Designing a minibinder against a Nitrospirota penicillin-binding C-terminal domain protein

The most distinctive residue at this site was a methionine in a surface loop, next to an isoleucine and close to several charged side chains. It belonged to the target, a penicillin-binding C-terminal domain-containing protein from Nitrospirota, of which the sequence below may be a single domain. All the structures and binding effects described here were predicted by computation, and none was measured.

Target sequence: MKKLFLTLTIILSMTGTVFAGPERVTLITEDEGAMKDAPPGLYDVGRVLNTGPEIKIISPEIADEYHPPVDINIVFEPTDDAKVDMSKFKVEYIKIMSLDITDRFLQYTTKDGIRIKNADFPRGKHKLKVTIGDDHGGITEEIFTVKLL

Starting binder, 63 residues: GPTKEEILANFAKNAIENPELLETPAIYGDLREFLLEVPGLTPEELEARKREIREEIERRRRQ

Computed backbone of the complex, before any changes:
């Protein structure tokens, strides 16, 4: 009886560790998500004239509420003959204190946009400001909001 | 999560760029609540950092 149990446990342990599901990408911690919201007008959200690449939020769709994890697909489309300038890429998490979280996105981001599978957020509403520029001096800022149940 | 030093650097940057964070009591009150939950950050240290930030704001206004 104990020899049979031991054999089964070893097999299950080896198979379990080999086929672990896809790793969740933690973008916002629970402590960060627990911050109070920024009052209107703080951090100049939405007051910049956009002259750079278009930022298109393909997913998550803004009208939907989500359960984590979520997939993020954001596209950068330069205008005219301009090219995306990744040195201008920035992501800021907007709460009472704004956080520069660009480094959390860099490995998922190219000149074409941001692509993250299995992004994890705490419950609640999260507002991110995405900035990108081009080689013609253009800058674009866009608000990305996600609400998690 | 972020270290105390990272949080304080972020606080300083935010407050220098947006002095309203220090100057509007309701806004600072909410921010202070969050900052004092950071392990190792005392009210005394936070007040000292506020003073340093105010001095930096004044230095930039003179330039």
């Amino acid at each position: 009886m104990k020899k049979l149990f031991l054999t089964l446990t070893i097999i299950l342990s080896m198979t379990g560790t080999v086929f672990a599901g896809p790793e969740r990408v933690t973008l916002i911690t629970e402590d960060e998500g627990a911050m109070k919201d920024a009052p209107p007008g703080l951090y100049d959200v939405g007051r910049v004239l956009n002259t750079g690449p278009e930022i298109k939020i393909i997913s998550p769709e803004i009208a939907d509420e989500y359960h984590p994890p979520v997939d993020i697909n954001i596209v950068f489309e330069p205008t005219d003959d301009a090219k995306v300038d990744m040195s201008k890429f920035k992501v800021e998490y907007i709460k009472i204190m704004s956080l520069d979280i660009t480094d959390r996105f860099l490995q998922y981001t190219t000149k074409d946009g941001i692509r993250i599978k299995n992004a994890d957020f705490p419950r609640g509403k999260h507002k991110l400001k995405v900035t990108i520029g081009d080689d013609h001096g253009g800058i674009t800022e866009e608000i990305f909001t996600v609400k998690l149940l | 999560g972020p270290t105390k030093e990272e949080i304080l650097a972020n606080f300083a940057k935010n407050a220098i760029e947006n002095p309203e964070l220090l100057e509007t009591p309701a806004i600072y009150g909410d921010l202070r609540e969050f900052l004092l939950e950071v392990p190792g950050l005392t009210p005394e240290e936070l007040e000292a950092r506020k003073r340093e930030i105010r001095e930096e704001i004044e230095r930039r206004r003179r330039q």

In the starting model, binder residues I27, L31 and F34 on helix 3 lay against a patch formed by target M35, P39, I96 and M97. Binder D30 and E33 formed salt bridges with target K36, while binder N14 on helix 1 hydrogen-bonded to target Y43 and the backbone of S98. Each mutant was made from, and compared with, the best design up to that point, called the working design.

Mutant 1. With L31P and F34M together in helix 3, computed binding went down sharply. Binder L31 had rested against target I96 and M97, and binder F34 against target M35 and M97, but the mutant could not be placed on the target reliably. Proline lacks the backbone NH that a helix needs, and methionine gives up the rigid aromatic face, so either replacement could have done the damage. Both were dropped.

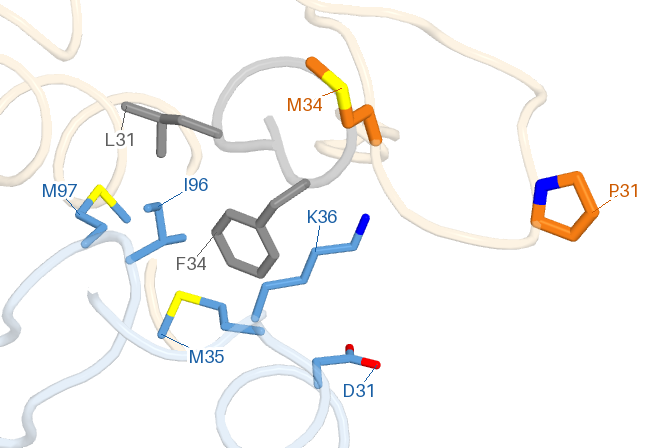
L31P and F34M laid onto the earlier pose near target M35, I96 and M97, with old side chains in gray, new ones in orange and target residues in blue. These views use one predicted model apiece and draw its polar contacts as dashes; a bond that most other predictions lack is treated as absent in the text.

Mutant 2. Pairing N10A with F34W sent computed binding up by a large margin. On helix 1, binder N10 had touched target L99, whereas A10 met target M97. On helix 3, W34 kept the phenylalanine's contacts with target M35 and M97, and also lay against target D31 and hydrogen-bonded to its backbone. Tryptophan plausibly suited this border between greasy and polar surface because it offers both a broad ring and an NH donor. Elsewhere, binder P2 gained contact with target E32, and binder F11 with target M97. Neither replacement was tested alone, so the credit belonged to the pair, and both entered the working design.

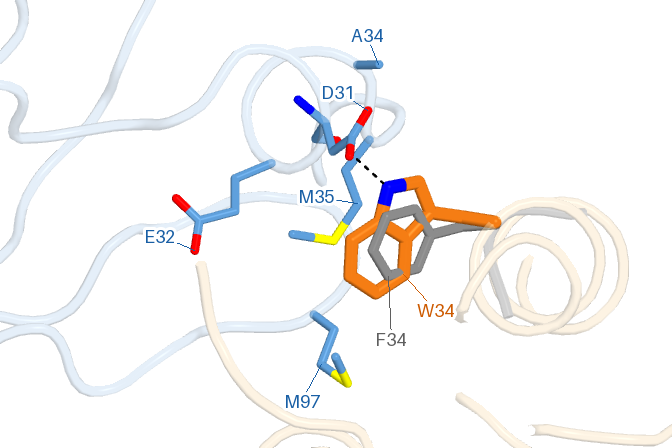
F34W with target D31, E32, A34, M35 and M97.

Mutant 3. The replacement L21N, in helix 2, brought computed binding far down. The leucine had sat against target I96, and with asparagine there the model found no dependable binding arrangement. A short polar amide was probably a poor partner for the hydrocarbon side chain of isoleucine. L21 stayed.

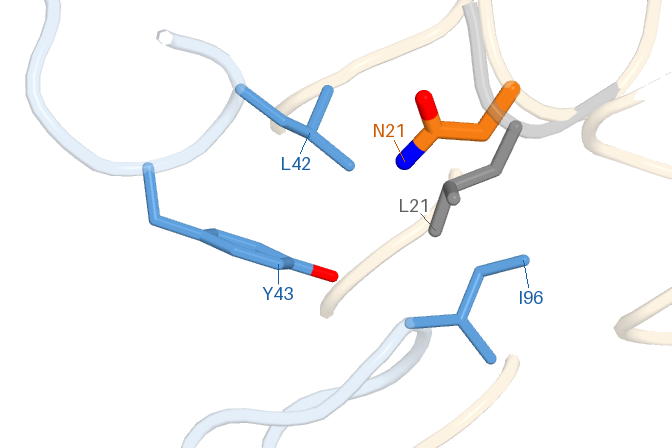
L21N laid onto the earlier pose, beside target L42, Y43 and I96.

Mutant 4. Computed binding went down steeply with N14G in helix 1. In the working design, binder N14 hydrogen-bonded to target Y43 and S98, including the serine's backbone, and nestled against target M97 and S98. The mutant's position on the target was uncertain. Glycine removed the side chain behind those interactions and may also have loosened the helix, and it was not kept.

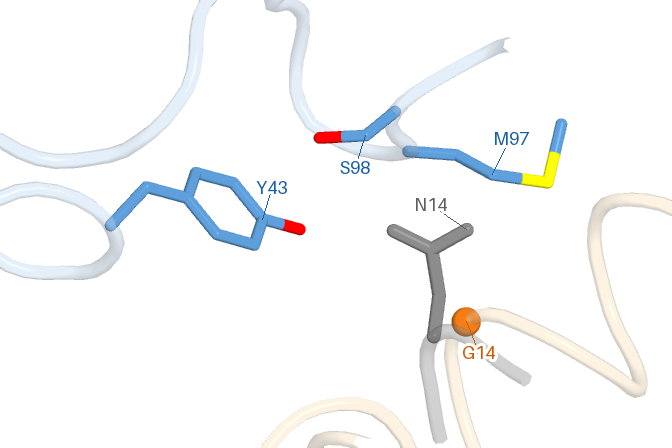
N14G with target Y43, M97 and S98.

Mutant 5. E17K, a charge reversal on helix 1, left computed binding about where it was. Neither the glutamate nor the lysine made a consistent contact with the target, which likely explained why the sign of the charge mattered so little. The working design kept E17.

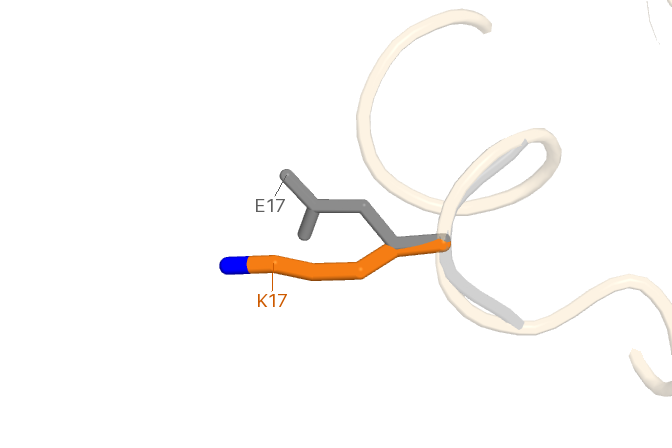
E17K, with the old binder laid onto the new pose and no target residue near enough to draw.

Mutant 6. When N14G and E17K were combined, computed binding went a long way down. Binder N14 was no longer there to bond with target Y43 and S98, and no trustworthy complex emerged. Since E17K alone had been neutral and N14G alone very costly, the glycine was the likely cause, and the lysine did not rescue it. Neither was carried forward.

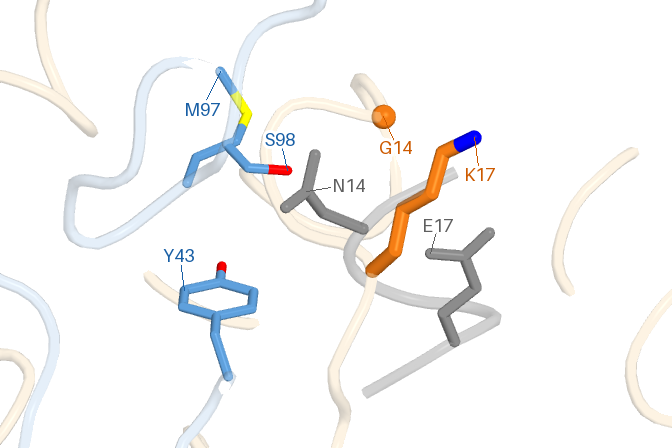
N14G and E17K laid onto the earlier pose, with target Y43, M97 and S98.

Mutant 7. After E52A in helix 4, computed binding was essentially unchanged. This position had no lasting contact with the target as either glutamate or alanine. Alanine is comfortable in helices, so the fold presumably tolerated it, but there was no gain and E52 remained.

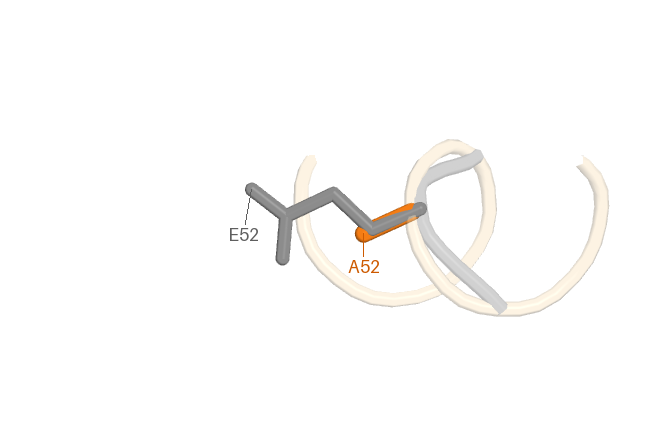
E52A, with no target residue close enough to be shown.

Mutant 8. Trimming a helix 2 side chain with L21A drove computed binding down heavily. Where leucine had met target I96, alanine only grazed target L42 and Y43. The effects spread: binder P2, F11 and E20 lost their respective contacts with target E32, M97 and L42. New contacts from binder N14 to target Y43 and from binder L35 to target M97 did not compensate. Being nonpolar was apparently not enough at position 21 without the reach of leucine, which was retained.

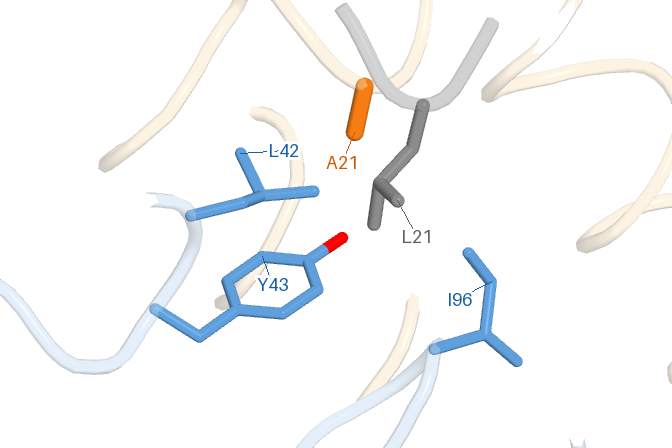
L21A beside target L42, Y43 and I96.

Mutant 9. Computed binding went up with P39M in the binder's helix 3. The proline had made no stable contact with the target. The methionine only brushed target D31, but its neighbour, binder V38, now settled against that same aspartate. Such a light touch from M39 hardly explained the gain, and removing proline may instead have let this part of the helix sit closer to the target. P39M joined the working design.

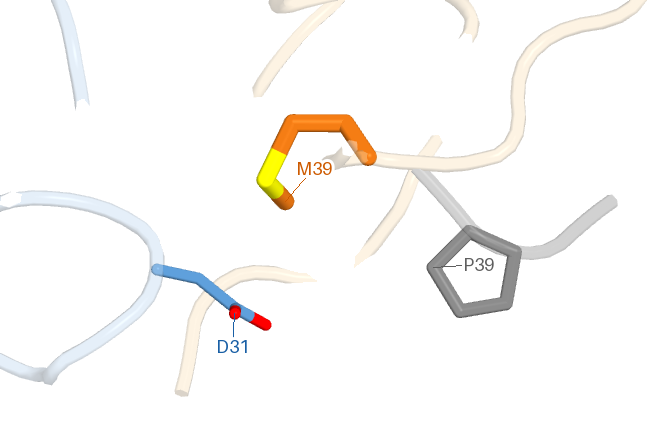
Binder P39M near target D31, with the old binder laid onto the new pose.

Mutant 10. The double replacement N18S and L21K took computed binding down. Binder N18, in the loop after helix 1, had lightly touched target L42 and Y43, and the shorter serine held no regular contact. At position 21, lysine lay against target L42 in place of the leucine's contact with target I96. Losing I96 was a plausible cause, perhaps softened by the lysine's long hydrocarbon stem, although the two replacements could not be separated. Both were discarded.

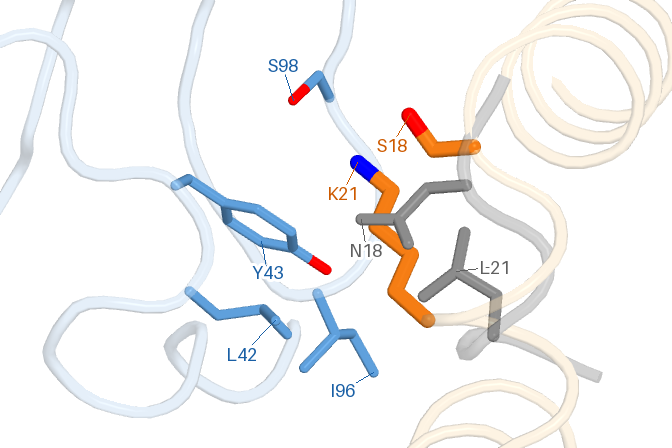
N18S and L21K with target L42, Y43, I96 and S98.

Mutant 11. N14G was made again, now on the design carrying M39, and computed binding went down sharply. The glycine had no persistent contact with the target, so the hydrogen bonds to target Y43 and S98 were gone. Binder L21 also came away from target I96, suggesting that the asparagine helped hold the neighbouring hydrophobic contact in place. N14 was kept.

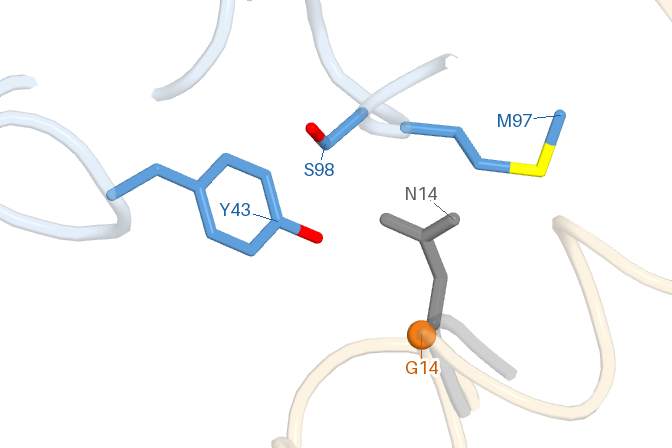
N14G shown against target Y43, M97 and S98.

Mutant 12. With the larger, aromatic side chain of L21Y, computed binding went far down. Tyrosine hydrogen-bonded to the backbone of target I96 and touched target M97, but it did not reproduce the leucine's nonpolar fit against I96. Binder I7 gained contact with target M97, while binder F11 lost it and binder E20 left target L42. The ring seemed to have shifted the interface, at a cost that a new hydrogen bond could not repay. The working design held on to leucine.

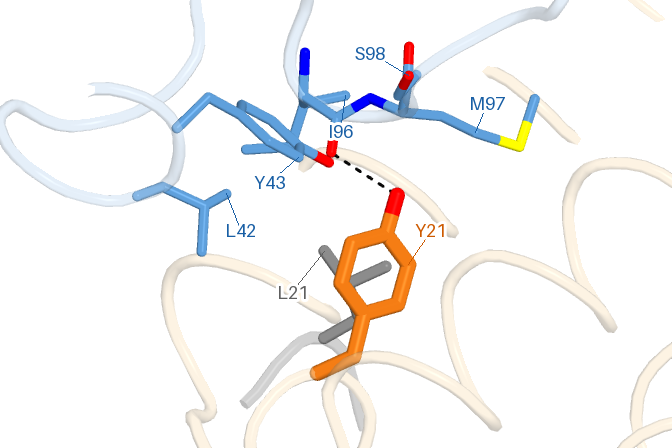
L21Y among target L42, Y43, I96, M97 and S98.

Mutant 13. P2K, in the binder's N-terminal loop, moved computed binding up. Proline had leaned on target E32, whereas lysine formed a hydrogen bond to the backbone of target D100. That placed it near target R104, another positive charge, so the new bond or the freer backbone presumably outweighed any repulsion. Although acidic target residues were nearby, the model showed no salt bridge for K2. The replacement was carried forward.

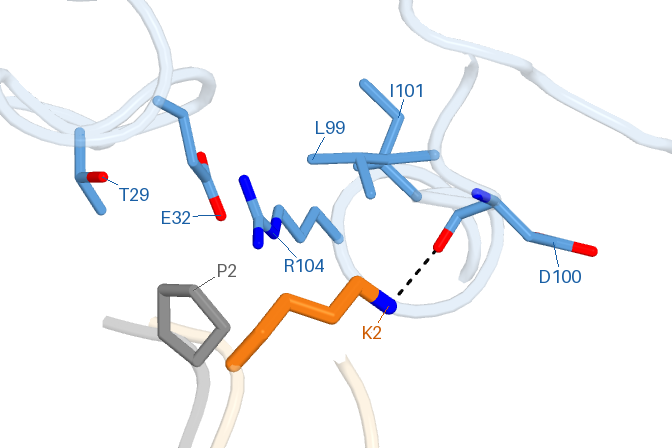
P2K with target T29, E32, L99, D100, I101 and R104.

Mutant 14. Computed binding went down drastically with W34R in helix 3. The tryptophan had covered target D31, M35 and M97 and bonded to the D31 backbone, and the arginine mutant had no convincing placement. Arginine can donate hydrogen bonds and might seem a natural partner for aspartate, but it probably could not replace a broad nonpolar ring against the methionines. W34 stayed.

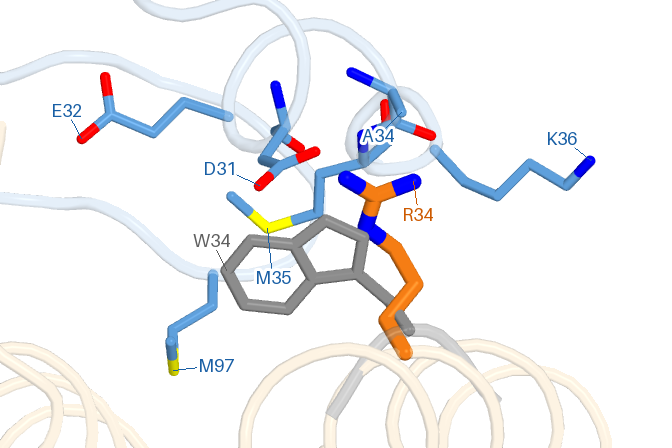
W34R laid onto the earlier pose, near target D31, M35, K36 and M97.

Mutant 15. N14T put a different polar side chain on helix 1, and computed binding went down. Threonine still touched target Y43 and M97 but made none of the asparagine's hydrogen bonds to target Y43 and S98. Binder I7 picked up target M97, and binder I27 lost target I96. The drop was smaller than with glycine, consistent with both side-chain bulk and amide hydrogen bonding contributing here. The replacement was not kept.

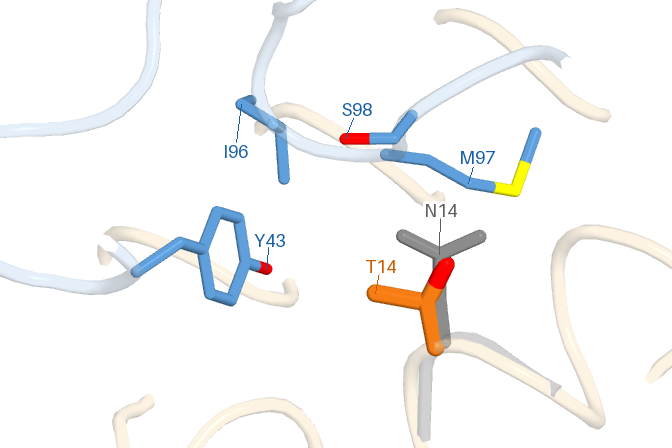
N14T with target Y43, I96, M97 and S98.

Mutant 16. Computed binding held roughly level with L31I in helix 3. Leucine had reached both target I96 and M97, and isoleucine reached only I96. Binder D30 gained contact with target I96, while binder A10 lost target M97. These small shifts may have offset one another, and the position appeared to accept a similar aliphatic shape. With nothing gained, L31 remained.

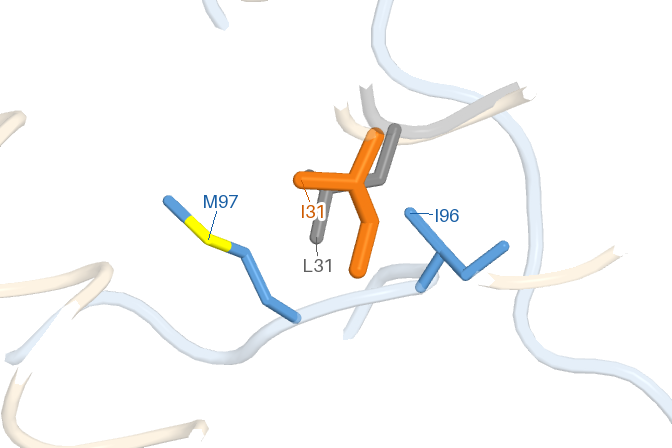
L31I beside target I96 and M97.

The best design overall was mutant 13, which carried P2K, N10A, F34W and P39M. Its computed binding was far above that of the starting binder, and its interface was predicted with confidence.

Final binder: GKTKEEILAAFAKNAIENPELLETPAIYGDLREWLLEVMGLTPEELEARKREIREEIERRRRQ

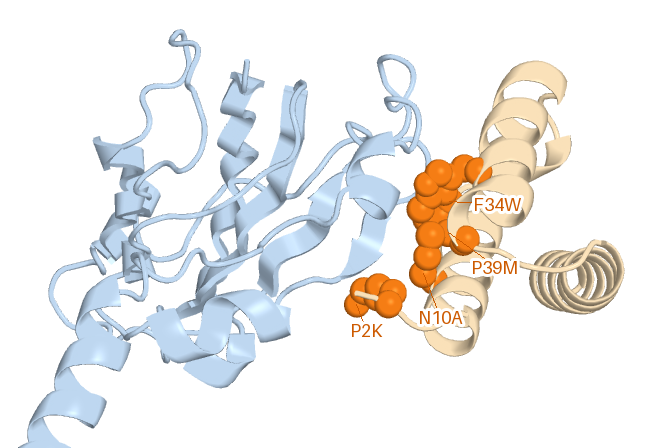
The whole final complex, with the target in pale blue, the binder in pale orange and side chains that differ from the start as orange spheres.

Taken together, the predictions favored a binder that surrounded target I96 and M97 with nonpolar side chains. Binder L21, I27 and L31 covered the isoleucine, and binder A10, F11, L31 and W34 gathered around the methionine. Leucine beat every smaller, polar, charged or aromatic alternative tried at position 21, whereas position 31 accepted leucine or isoleucine. At position 34 the favored residue was tryptophan, introduced together with A10, which spanned target M35 and M97 and reached the backbone of target D31.

Around that core, the predictions favored well-placed hydrogen bonds, above all from asparagine at binder position 14 to target Y43 and S98. At the edges they preferred lysine at position 2 and methionine at position 39 to the original prolines, while the replacements at positions 17 and 52, away from the contacts, offered nothing. They argued against glycine or threonine at 14, arginine at 34, proline at 31 combined with methionine at 34, and any replacement at 21 that gave up the nonpolar contact with target I96.